# Shaping a minibinder against ribonuclease VapC

How can a small protein grip a surface where nonpolar side chains lie among charged ones? The site considered here, on ribonuclease VapC from Actinomycetes, mixes tryptophans and small aliphatic residues with aspartates and arginines. A binder has to cover the former without stranding the latter away from water.

The target sequence: MIVVDASALVEWMTDAAGRSDDVAVLLARDAHWVATEHLLVEAMSAFRGLWLGGGLDDAQFDELARRLASYELDVWPTRPLLPRIRELAHNATTYDAAYIALAEEVGAPLVTTDAKLAAVPGIRCTILGP

The starting binder, 90 residues long: EEIREFLKSEEAKEALREMIEEAKERVEKGEDGEEAAKELLSELVAYFQINPENRKVFFDLFAEVFDEFDDDDDFVKILAKVVLHFLFRR

Computed backbone of the complex, before any changes:
């Protein structure tokens, strides 16, 4: 079981930072991908940003949306995570804290392109990054 | 049904490991890594009879065997990308 954040999923799907192959290796380690309730919206928001900036054309954005819609993700509720998200508020953004809290809750590593999340004080999960 | 049971067997793990090792060896001898990975994928689809109904079972098998390989190997990275794109396409 691995928890996948939007940064990792988007980088794997778009290669925007040239690290898609490195992320793919981490994602291929486990067939059971766990996600927050907001992962899909966050990923779509990232695609829209690339599209507005000229990094994607219409056809590329359509294709990414179609692929994302087809993925089988084990989505977990956010409500049980809220106390832990609150505890992390001084040291992580709310979205990052949600992924960390989920990884702690399910006892799984968090796959992310931001390996510096491992330096967030008091986290209780393993951080995997390119 | 019989294919799903095979995909969970030690026999399937051994076959998959050997097929990956053979492709990796060809790349080490100069074959193009992307072409080798795509050819290997075609062989995997045929050998394991991968279809929409057994993709998850195959992915479980693939992930287990793939963990034995070095994450820093260029072919291993290409293979992961090619296989994941196949498993998650529509």
């Amino acid at each position: 079981m691995i928890v996948v954040d939007a940064s990792a999923l988007v980088e794997w799907m778009t290669d925007a930072a040239g690290r898609s192959d490195d992320v793919a290796v981490l994602l291929a380690r486990d067939a059971h991908w766990v996600a927050t309730e907001h992962l899909l919206v966050e990923a779509m928001s990232a695609f829209r940003g690339l599209w507005l900036g000229g990094g994607l054309d219409d056809a590329q954005f359509d294709e990414l949306a179609r692929r994302l819609a087809s993925y089988e993700l084990d989505v977990w509720p956010t409500r049980p995570l809220l106390p832990r998200i609150r505890e992390l508020a001084h040291n992580a953004t709310t979205y990052d804290a949600a992924y960390i809290a989920l990884a702690e809750e399910v006892g799984a590593p968090l796959v992310t392109t931001d390996a510096k999340l491992a330096a967030v004080p008091g986290i209780r999960c393993t951080i995997l990054g390119p | 049904e019989e294919i799903r049971e095979f995909l969970k067997s030690e026999e399937a793990k051994e076959a998959l490991r050997e097929m990956i090792e053979e492709a990796k060896e060809r790349v080490e001898k100069g074959e193009d890594g992307e072409e080798a990975a795509k050819e290997l994928l075609s062989e995997l689809v045929a050998y394991f009879q991968i279809n929409p109904e057994n993709r998850k079972v195959f992915f479980d098998l693939f992930a287990e065997v793939f963990d034995e390989f070095d994450d820093d190997d260029d072919f291993v990275k290409i293979l992961a990308k090619v296989v994941l794109h196949f498993l998650f396409r529509r």

At the start, binder helix 4 lays F59, A63 and F66 along the target's V25 to W33 stretch. Helix 5 adds A80, L84 and F88, reaching from the target's A24 to W12 and Y71. The binder's D67, K77 and K81 form salt bridges with the target's R29, D22 and D21, respectively.

Every structure and outcome here comes from computation, and none reflects a measured affinity. Each variant is compared with the parent, the best design up to that point. Substitutions always refer to the binder.

## 1. D60K/K81R

Problem: What follows from reversing a charge on helix 4 while exchanging lysine for arginine on helix 5?

Solution: D60K/K81R ranks far higher and becomes the parent. K60 packs against the target's A31, which D60 only grazes. R81 keeps the salt bridge to the target's D21 and also packs against it, as suits a broad, flat guanidinium group. Either substitution, or both, could be responsible.

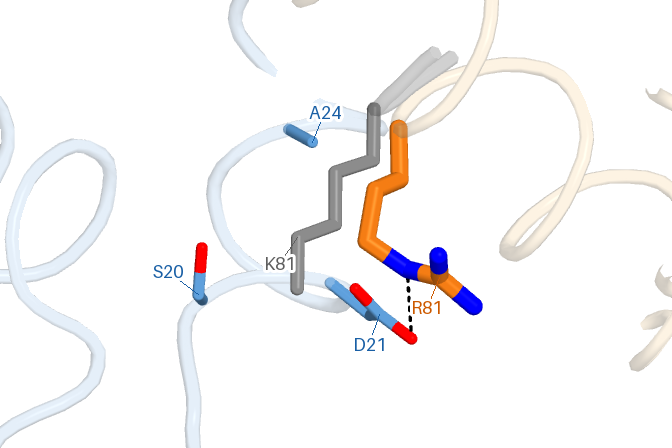
K81R is shown near the target's S20, D21 and A24, with the old side chain gray, the new one orange and target residues blue. Here and below, any dashes link polar atoms that lie close in one sampled model; the text goes by what most predictions agree on, which may be fewer bonds.

## 2. D71P

Problem: How does proline fare in the loop between helices 4 and 5?

Solution: D71P is predicted to be tolerated, ranking about level, so the parent stays. Position 71 gives up most of its contact with the target's V25, while the binder's R90 gains a backbone hydrogen bond to the target's R66.

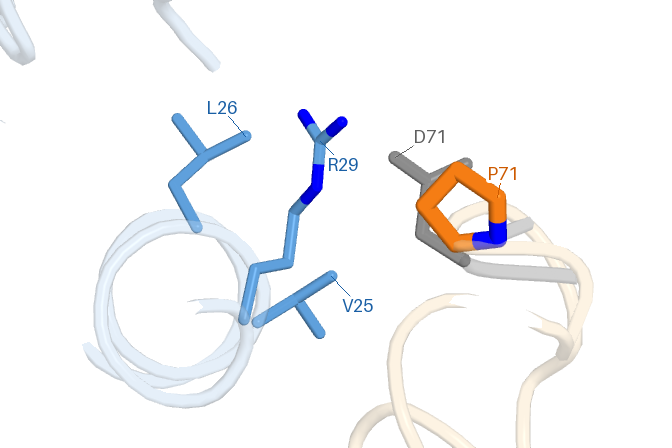
D71P is drawn with the target's V25, L26 and R29.

## 3. F62M/D71Q

Problem: What if methionine replaces a helix 4 phenylalanine and the loop aspartate becomes glutamine?

Solution: F62M/D71Q ranks far lower, and no reliable binding arrangement emerges. In the parent, F62 only brushes the target's A28 and D71 rests on its V25. F62 might support the binder's own fold, but the effects cannot be separated.

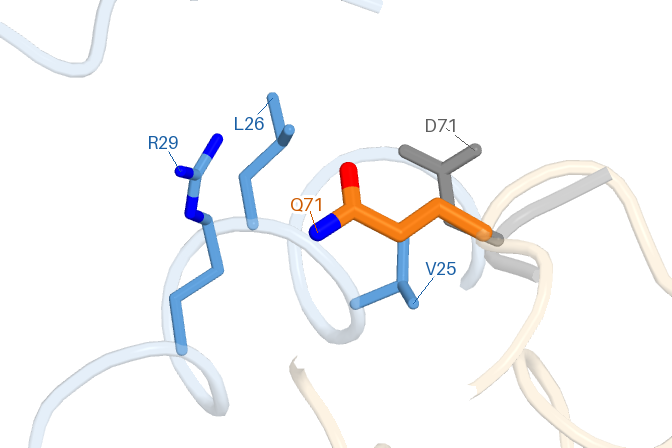
D71Q appears beside the target's V25, L26 and R29.

## 4. L84Y

Problem: Does tyrosine suit position 84 on helix 5?

Solution: L84Y is predicted to be severely damaging. L84 nestles among the target's W12, A24, L27 and A28, whereas the variant cannot be placed with confidence. A rigid ring with a polar hydroxyl probably fits this nonpolar hollow poorly.

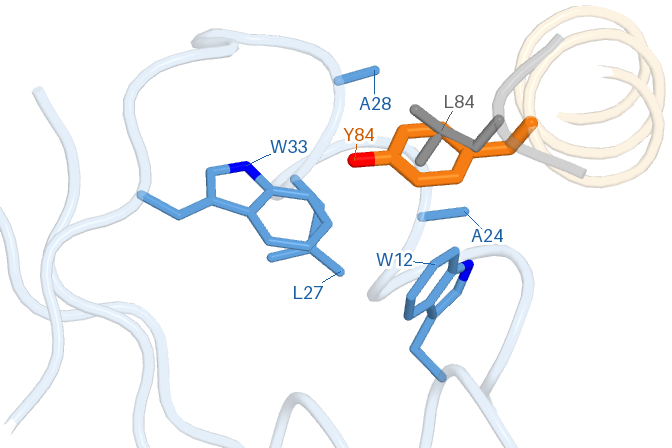
L84Y is shown among the target's W12, A24, L27, A28 and W33.

## 5. D67A

Problem: What happens when alanine replaces the helix 4 aspartate that pairs with the target's R29?

Solution: D67A is expected to enhance affinity and is carried forward. The salt bridge disappears, but A67 keeps the backbone hydrogen bond to R29 and packs against that residue. The binder's A63 also gains contact with the target's A31. An exposed ion pair may be worth less here than a close fit.

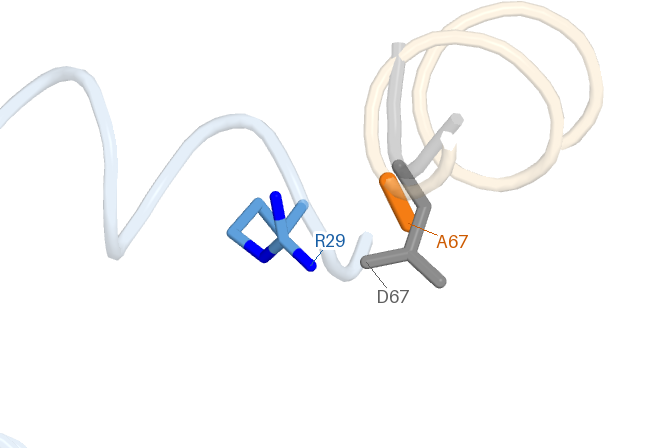
D67A is drawn next to the target's R29.

## 6. A63T/A80Q

Problem: What is the effect of larger, polar side chains at two interface alanines?

Solution: A63T/A80Q ranks far below the parent and yields no dependable complex. A63 on helix 4 lies against the target's R29, D30 and A31, and A80 on helix 5 against its A24 and V25. Added bulk could push the surfaces apart, though neither substitution is isolated.

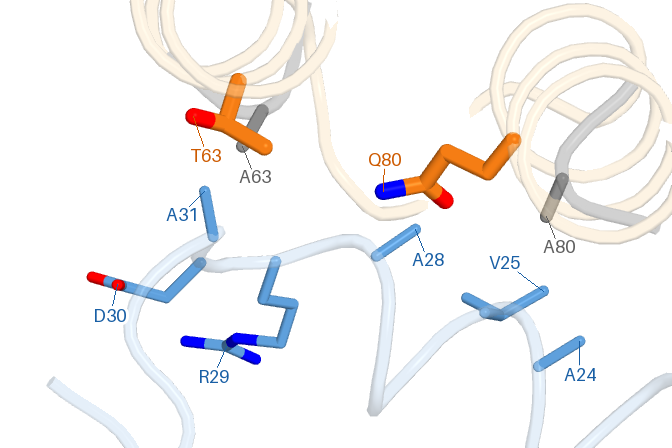
A63T/A80Q is shown with the target's A24, V25, A28, R29, D30 and A31.

## 7. R81H

Problem: Can histidine stand in for arginine opposite the target's D21?

Solution: R81H is expected to reduce affinity sharply. H81 still packs against D21, but a hydrogen bond replaces the salt bridge. Histidine is shorter and mostly uncharged at neutral pH, which probably makes it a poorer partner for this carboxylate.

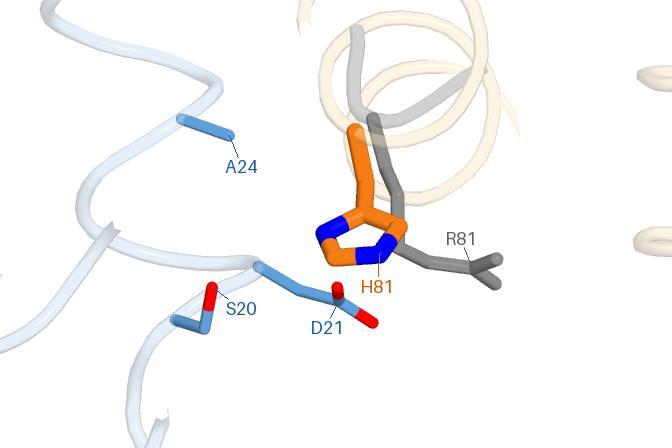
R81H appears with the target's S20, D21 and A24.

## 8. D71F

Problem: How does an aromatic ring do at loop position 71?

Solution: D71F ranks lower. F71 keeps contact with the target's V25 and reaches its R29, but the binder's A67 loses both its packing and its hydrogen bond to R29, and A63 leaves the target's A31. The ring seems to gain its contact at the expense of helix 4.

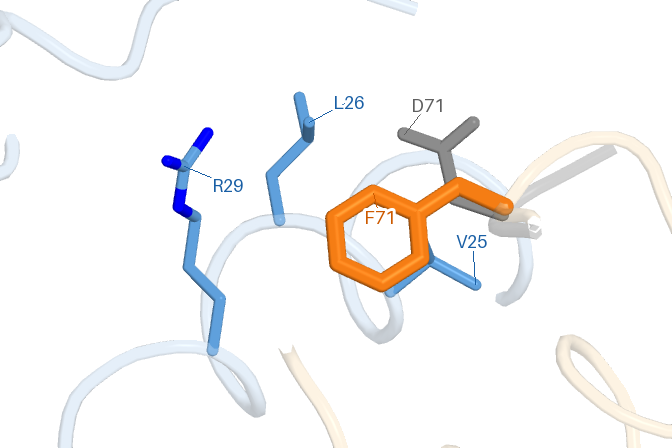
D71F is drawn alongside the target's V25, L26 and R29.

## 9. F59L

Problem: Is leucine interchangeable with phenylalanine at position 59 on helix 4?

Solution: F59L ranks far lower, with its placement on the target left uncertain. F59 covers the target's A28, A31 and W33. Leucine is also nonpolar, so the size and flat shape of the ring appear to matter.

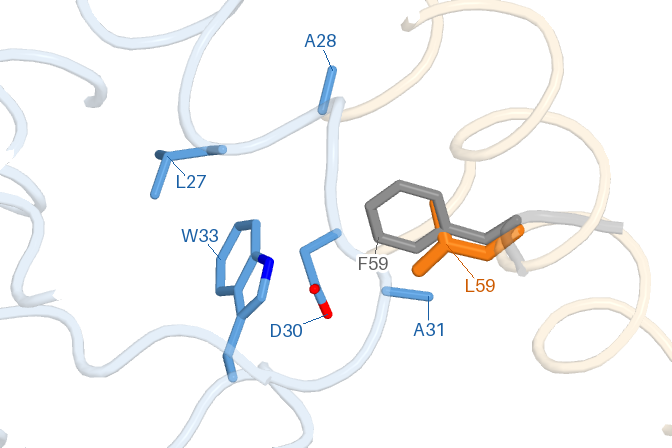
F59L is shown near the target's L27, A28, D30, A31 and W33.

## 10. F59K

Problem: What does a positive charge do at the same position?

Solution: F59K is predicted to be highly damaging. K59 keeps contact with the target's A31 and forms a salt bridge to E72, but abandons A28 and W33. The binder's A63 and A67 stop packing on the target's R29, and F88 leaves W12. A new bridge from the binder's D71 to R29 and packing of L84 on W33 evidently do not compensate.

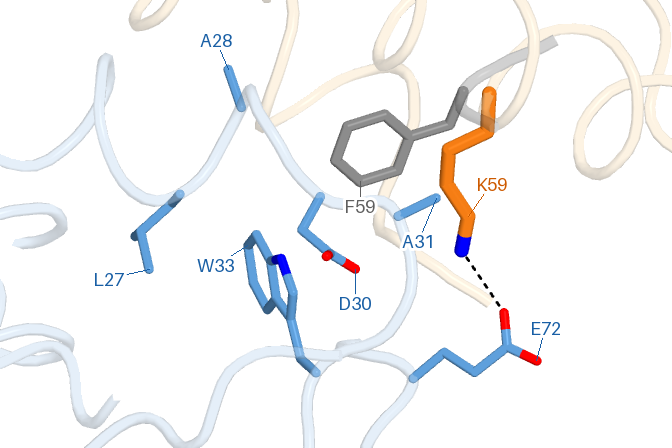
F59K is drawn with the target's L27, A28, D30, A31, W33 and E72.

## 11. K77F/L84A

Problem: How does helix 5 respond to a ring at position 77 and a smaller side chain at 84?

Solution: K77F/L84A falls far down the ranking, without a credible docked structure. It removes both the charge that pairs with the target's D22 and most of the side chain lying between its W12, A24, L27 and A28. This variant alone cannot apportion the loss.

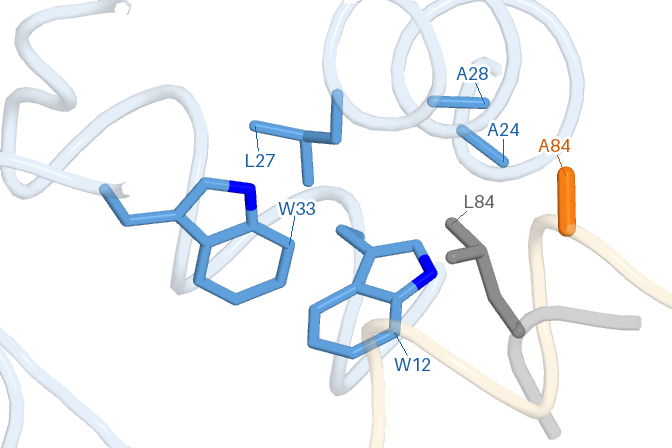
L84A appears among the target's W12, A24, L27, A28 and W33.

## 12. K77S

Problem: What changes with a short, polar residue at position 77?

Solution: K77S is expected to reduce affinity. Lysine does double duty, pairing its amino group with the target's D22 and resting its chain on V25. Serine loses the salt bridge and scarcely reaches V25.

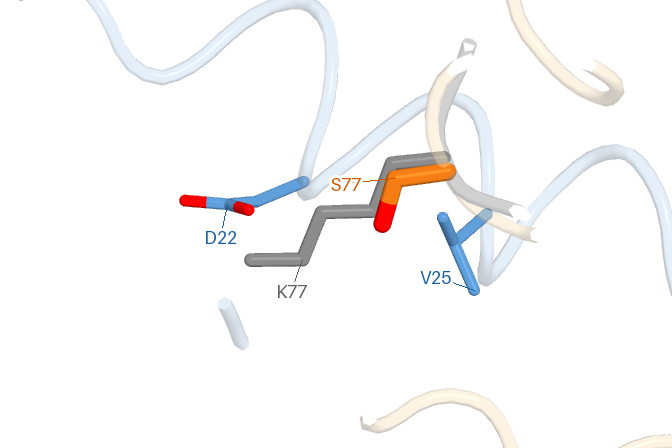
K77S is shown beside the target's D22 and V25.

## 13. F66Q/K77P

Problem: What results from glutamine at position 66 on helix 4 and proline at 77 on helix 5?

Solution: F66Q/K77P ranks far lower, and the model settles on no trustworthy complex. The binder loses the ring that covers the target's V25, A28 and R29, along with the charge facing D22. Proline may also distort the helix, and the contributions remain entangled.

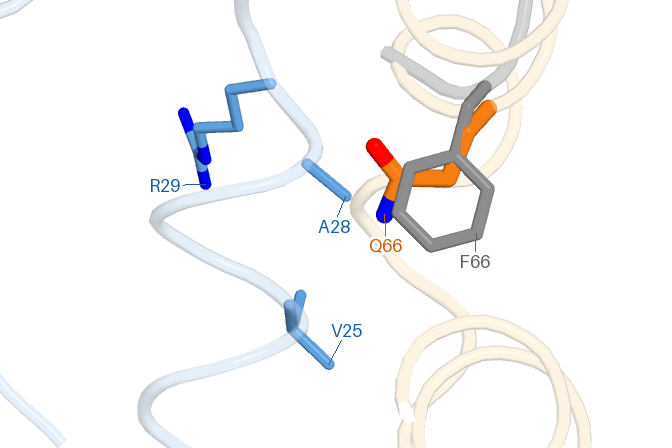
F66Q is drawn with the target's V25, A28 and R29.

## 14. L84G

Problem: How does glycine fare at position 84?

Solution: L84G is predicted to be very damaging, leaving no well-defined binding mode. Glycine offers no side chain to the target's W12, A24, L27 and A28, and it tends to destabilize helices. Taken with L84Y, this suggests a need for a medium-sized nonpolar residue.

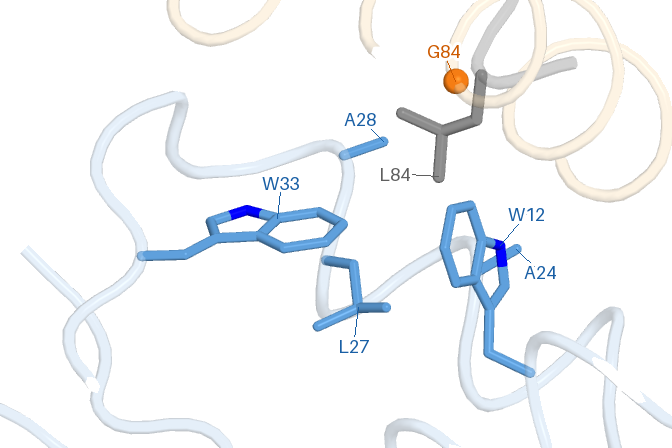
L84G is shown amid the target's W12, A24, L27, A28 and W33.

## 15. K77F

Problem: What does phenylalanine at position 77 do by itself?

Solution: K77F ranks far below the parent. The ring packs against the target's D21, D22 and V25, but the salt bridge to D22 is gone and the binder's D71 slips off V25. Covering carboxylates without balancing their charge is probably costly, which could explain why serine does less harm.

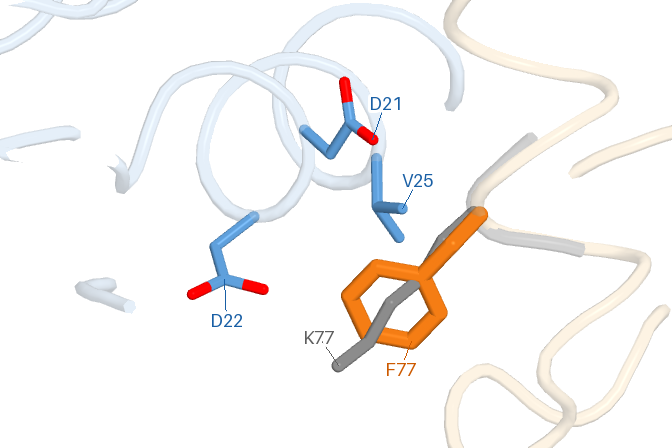
K77F appears against the target's D21, D22 and V25.

## 16. F66M/R81H

Problem: How does methionine at position 66 combine with histidine at 81?

Solution: F66M/R81H ranks lower. M66 leaves the target's V25 and only skims A28 and R29, while the binder's A67 stops packing on R29. H81 trades its salt bridge for hydrogen bonds to the target's S20 and D21, and the binder's K77 gains contact with D21. The drop is smaller than for R81H alone, a difference these contacts do not clearly explain.

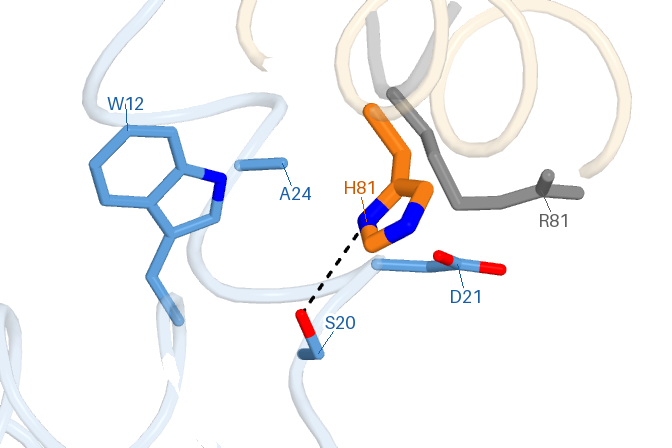
R81H is drawn with the target's W12, S20, D21 and A24.

## 17. F59H

Problem: Can histidine's ring take the place of phenylalanine's at position 59?

Solution: F59H is expected to reduce affinity greatly. H59 holds on to the target's A31 but loses A28 and W33, although the binder's L84 now meets W33. With the leucine and lysine results, this points to a need for a ring that is both large and nonpolar.

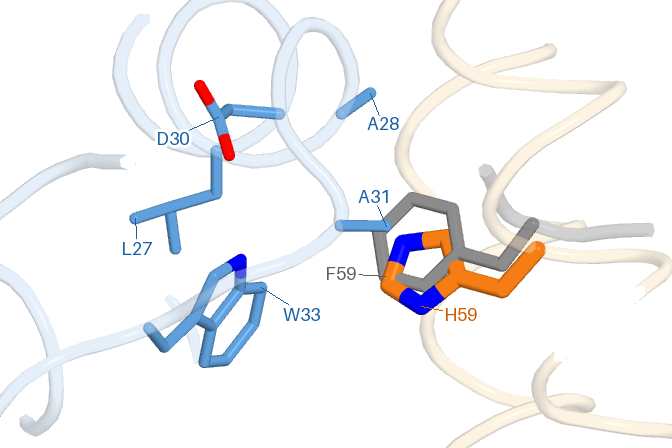
F59H is shown with the target's L27, A28, D30, A31 and W33.

## 18. D71P

Problem: How does the loop proline fare in a parent that now carries A67?

Solution: D71P is predicted to be advantageous and joins the parent. P71 makes only glancing contact with the target's V25 and R29, so packing does not explain the gain. Proline may steady the loop. Since it makes little difference alongside D67, its value seems to depend on its surroundings.

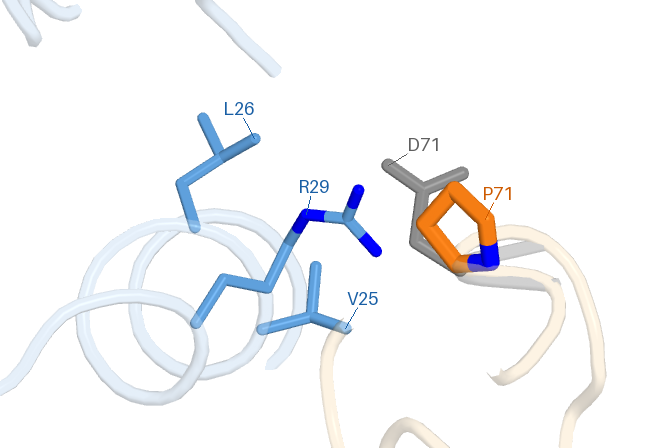
D71P appears near the target's V25, L26 and R29.

## 19. E53S

Problem: What comes of replacing a loop glutamate with serine at position 53?

Solution: E53S is predicted to be neutral, and the parent is retained. Neither side chain makes lasting contact with the target.

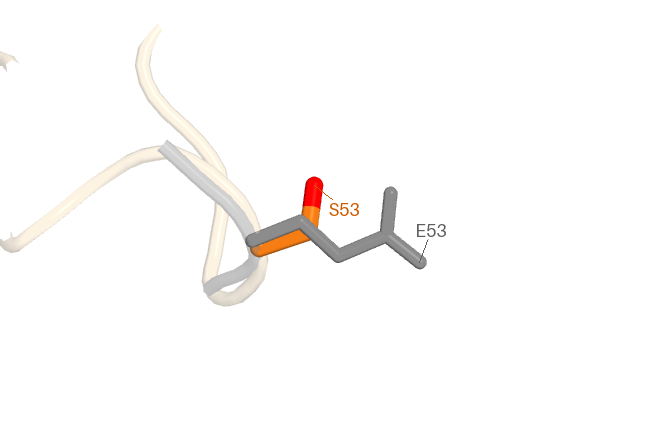
E53S is shown with no target residue close enough to draw.

## What the target wants

The best design is variant 18, carrying D60K/D67A/D71P/K81R. It ranks far higher than the start, and its interface is confidently predicted.

Its sequence: EEIREFLKSEEAKEALREMIEEAKERVEKGEDGEEAAKELLSELVAYFQINPENRKVFFKLFAEVFAEFDPDDDFVKILARVVLHFLFRR

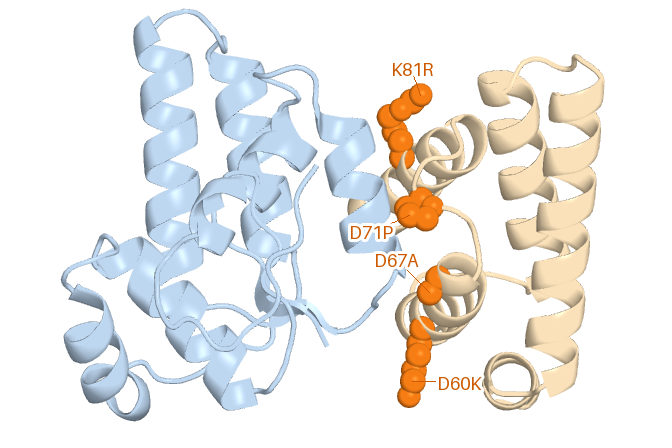
The whole final complex shows the target in pale blue, the binder in pale orange and side chains that differ from the start as orange spheres.

The predictions favor a nonpolar core, with phenylalanine at binder position 59 over the target's A28, A31 and W33, and leucine at 84 against its W12, A24 and A28. The binder's F66, A63 and A80 also sit in the interface, though they are changed only in paired substitutions. Its F88, on the target's W12, W33 and Y71, and its K56, bridging to the target's E72, are untested.

At the edge, the predictions favor long, positive side chains at binder positions 77 and 81, facing the target's D22 and D21. Near the target's R29, they prefer alanine to aspartate at 67 and, with that alanine present, proline at 71. They argue against smaller or polar replacements at 59, tyrosine or glycine at 84, an aromatic ring at 71, and removing the charge at 77 or 81.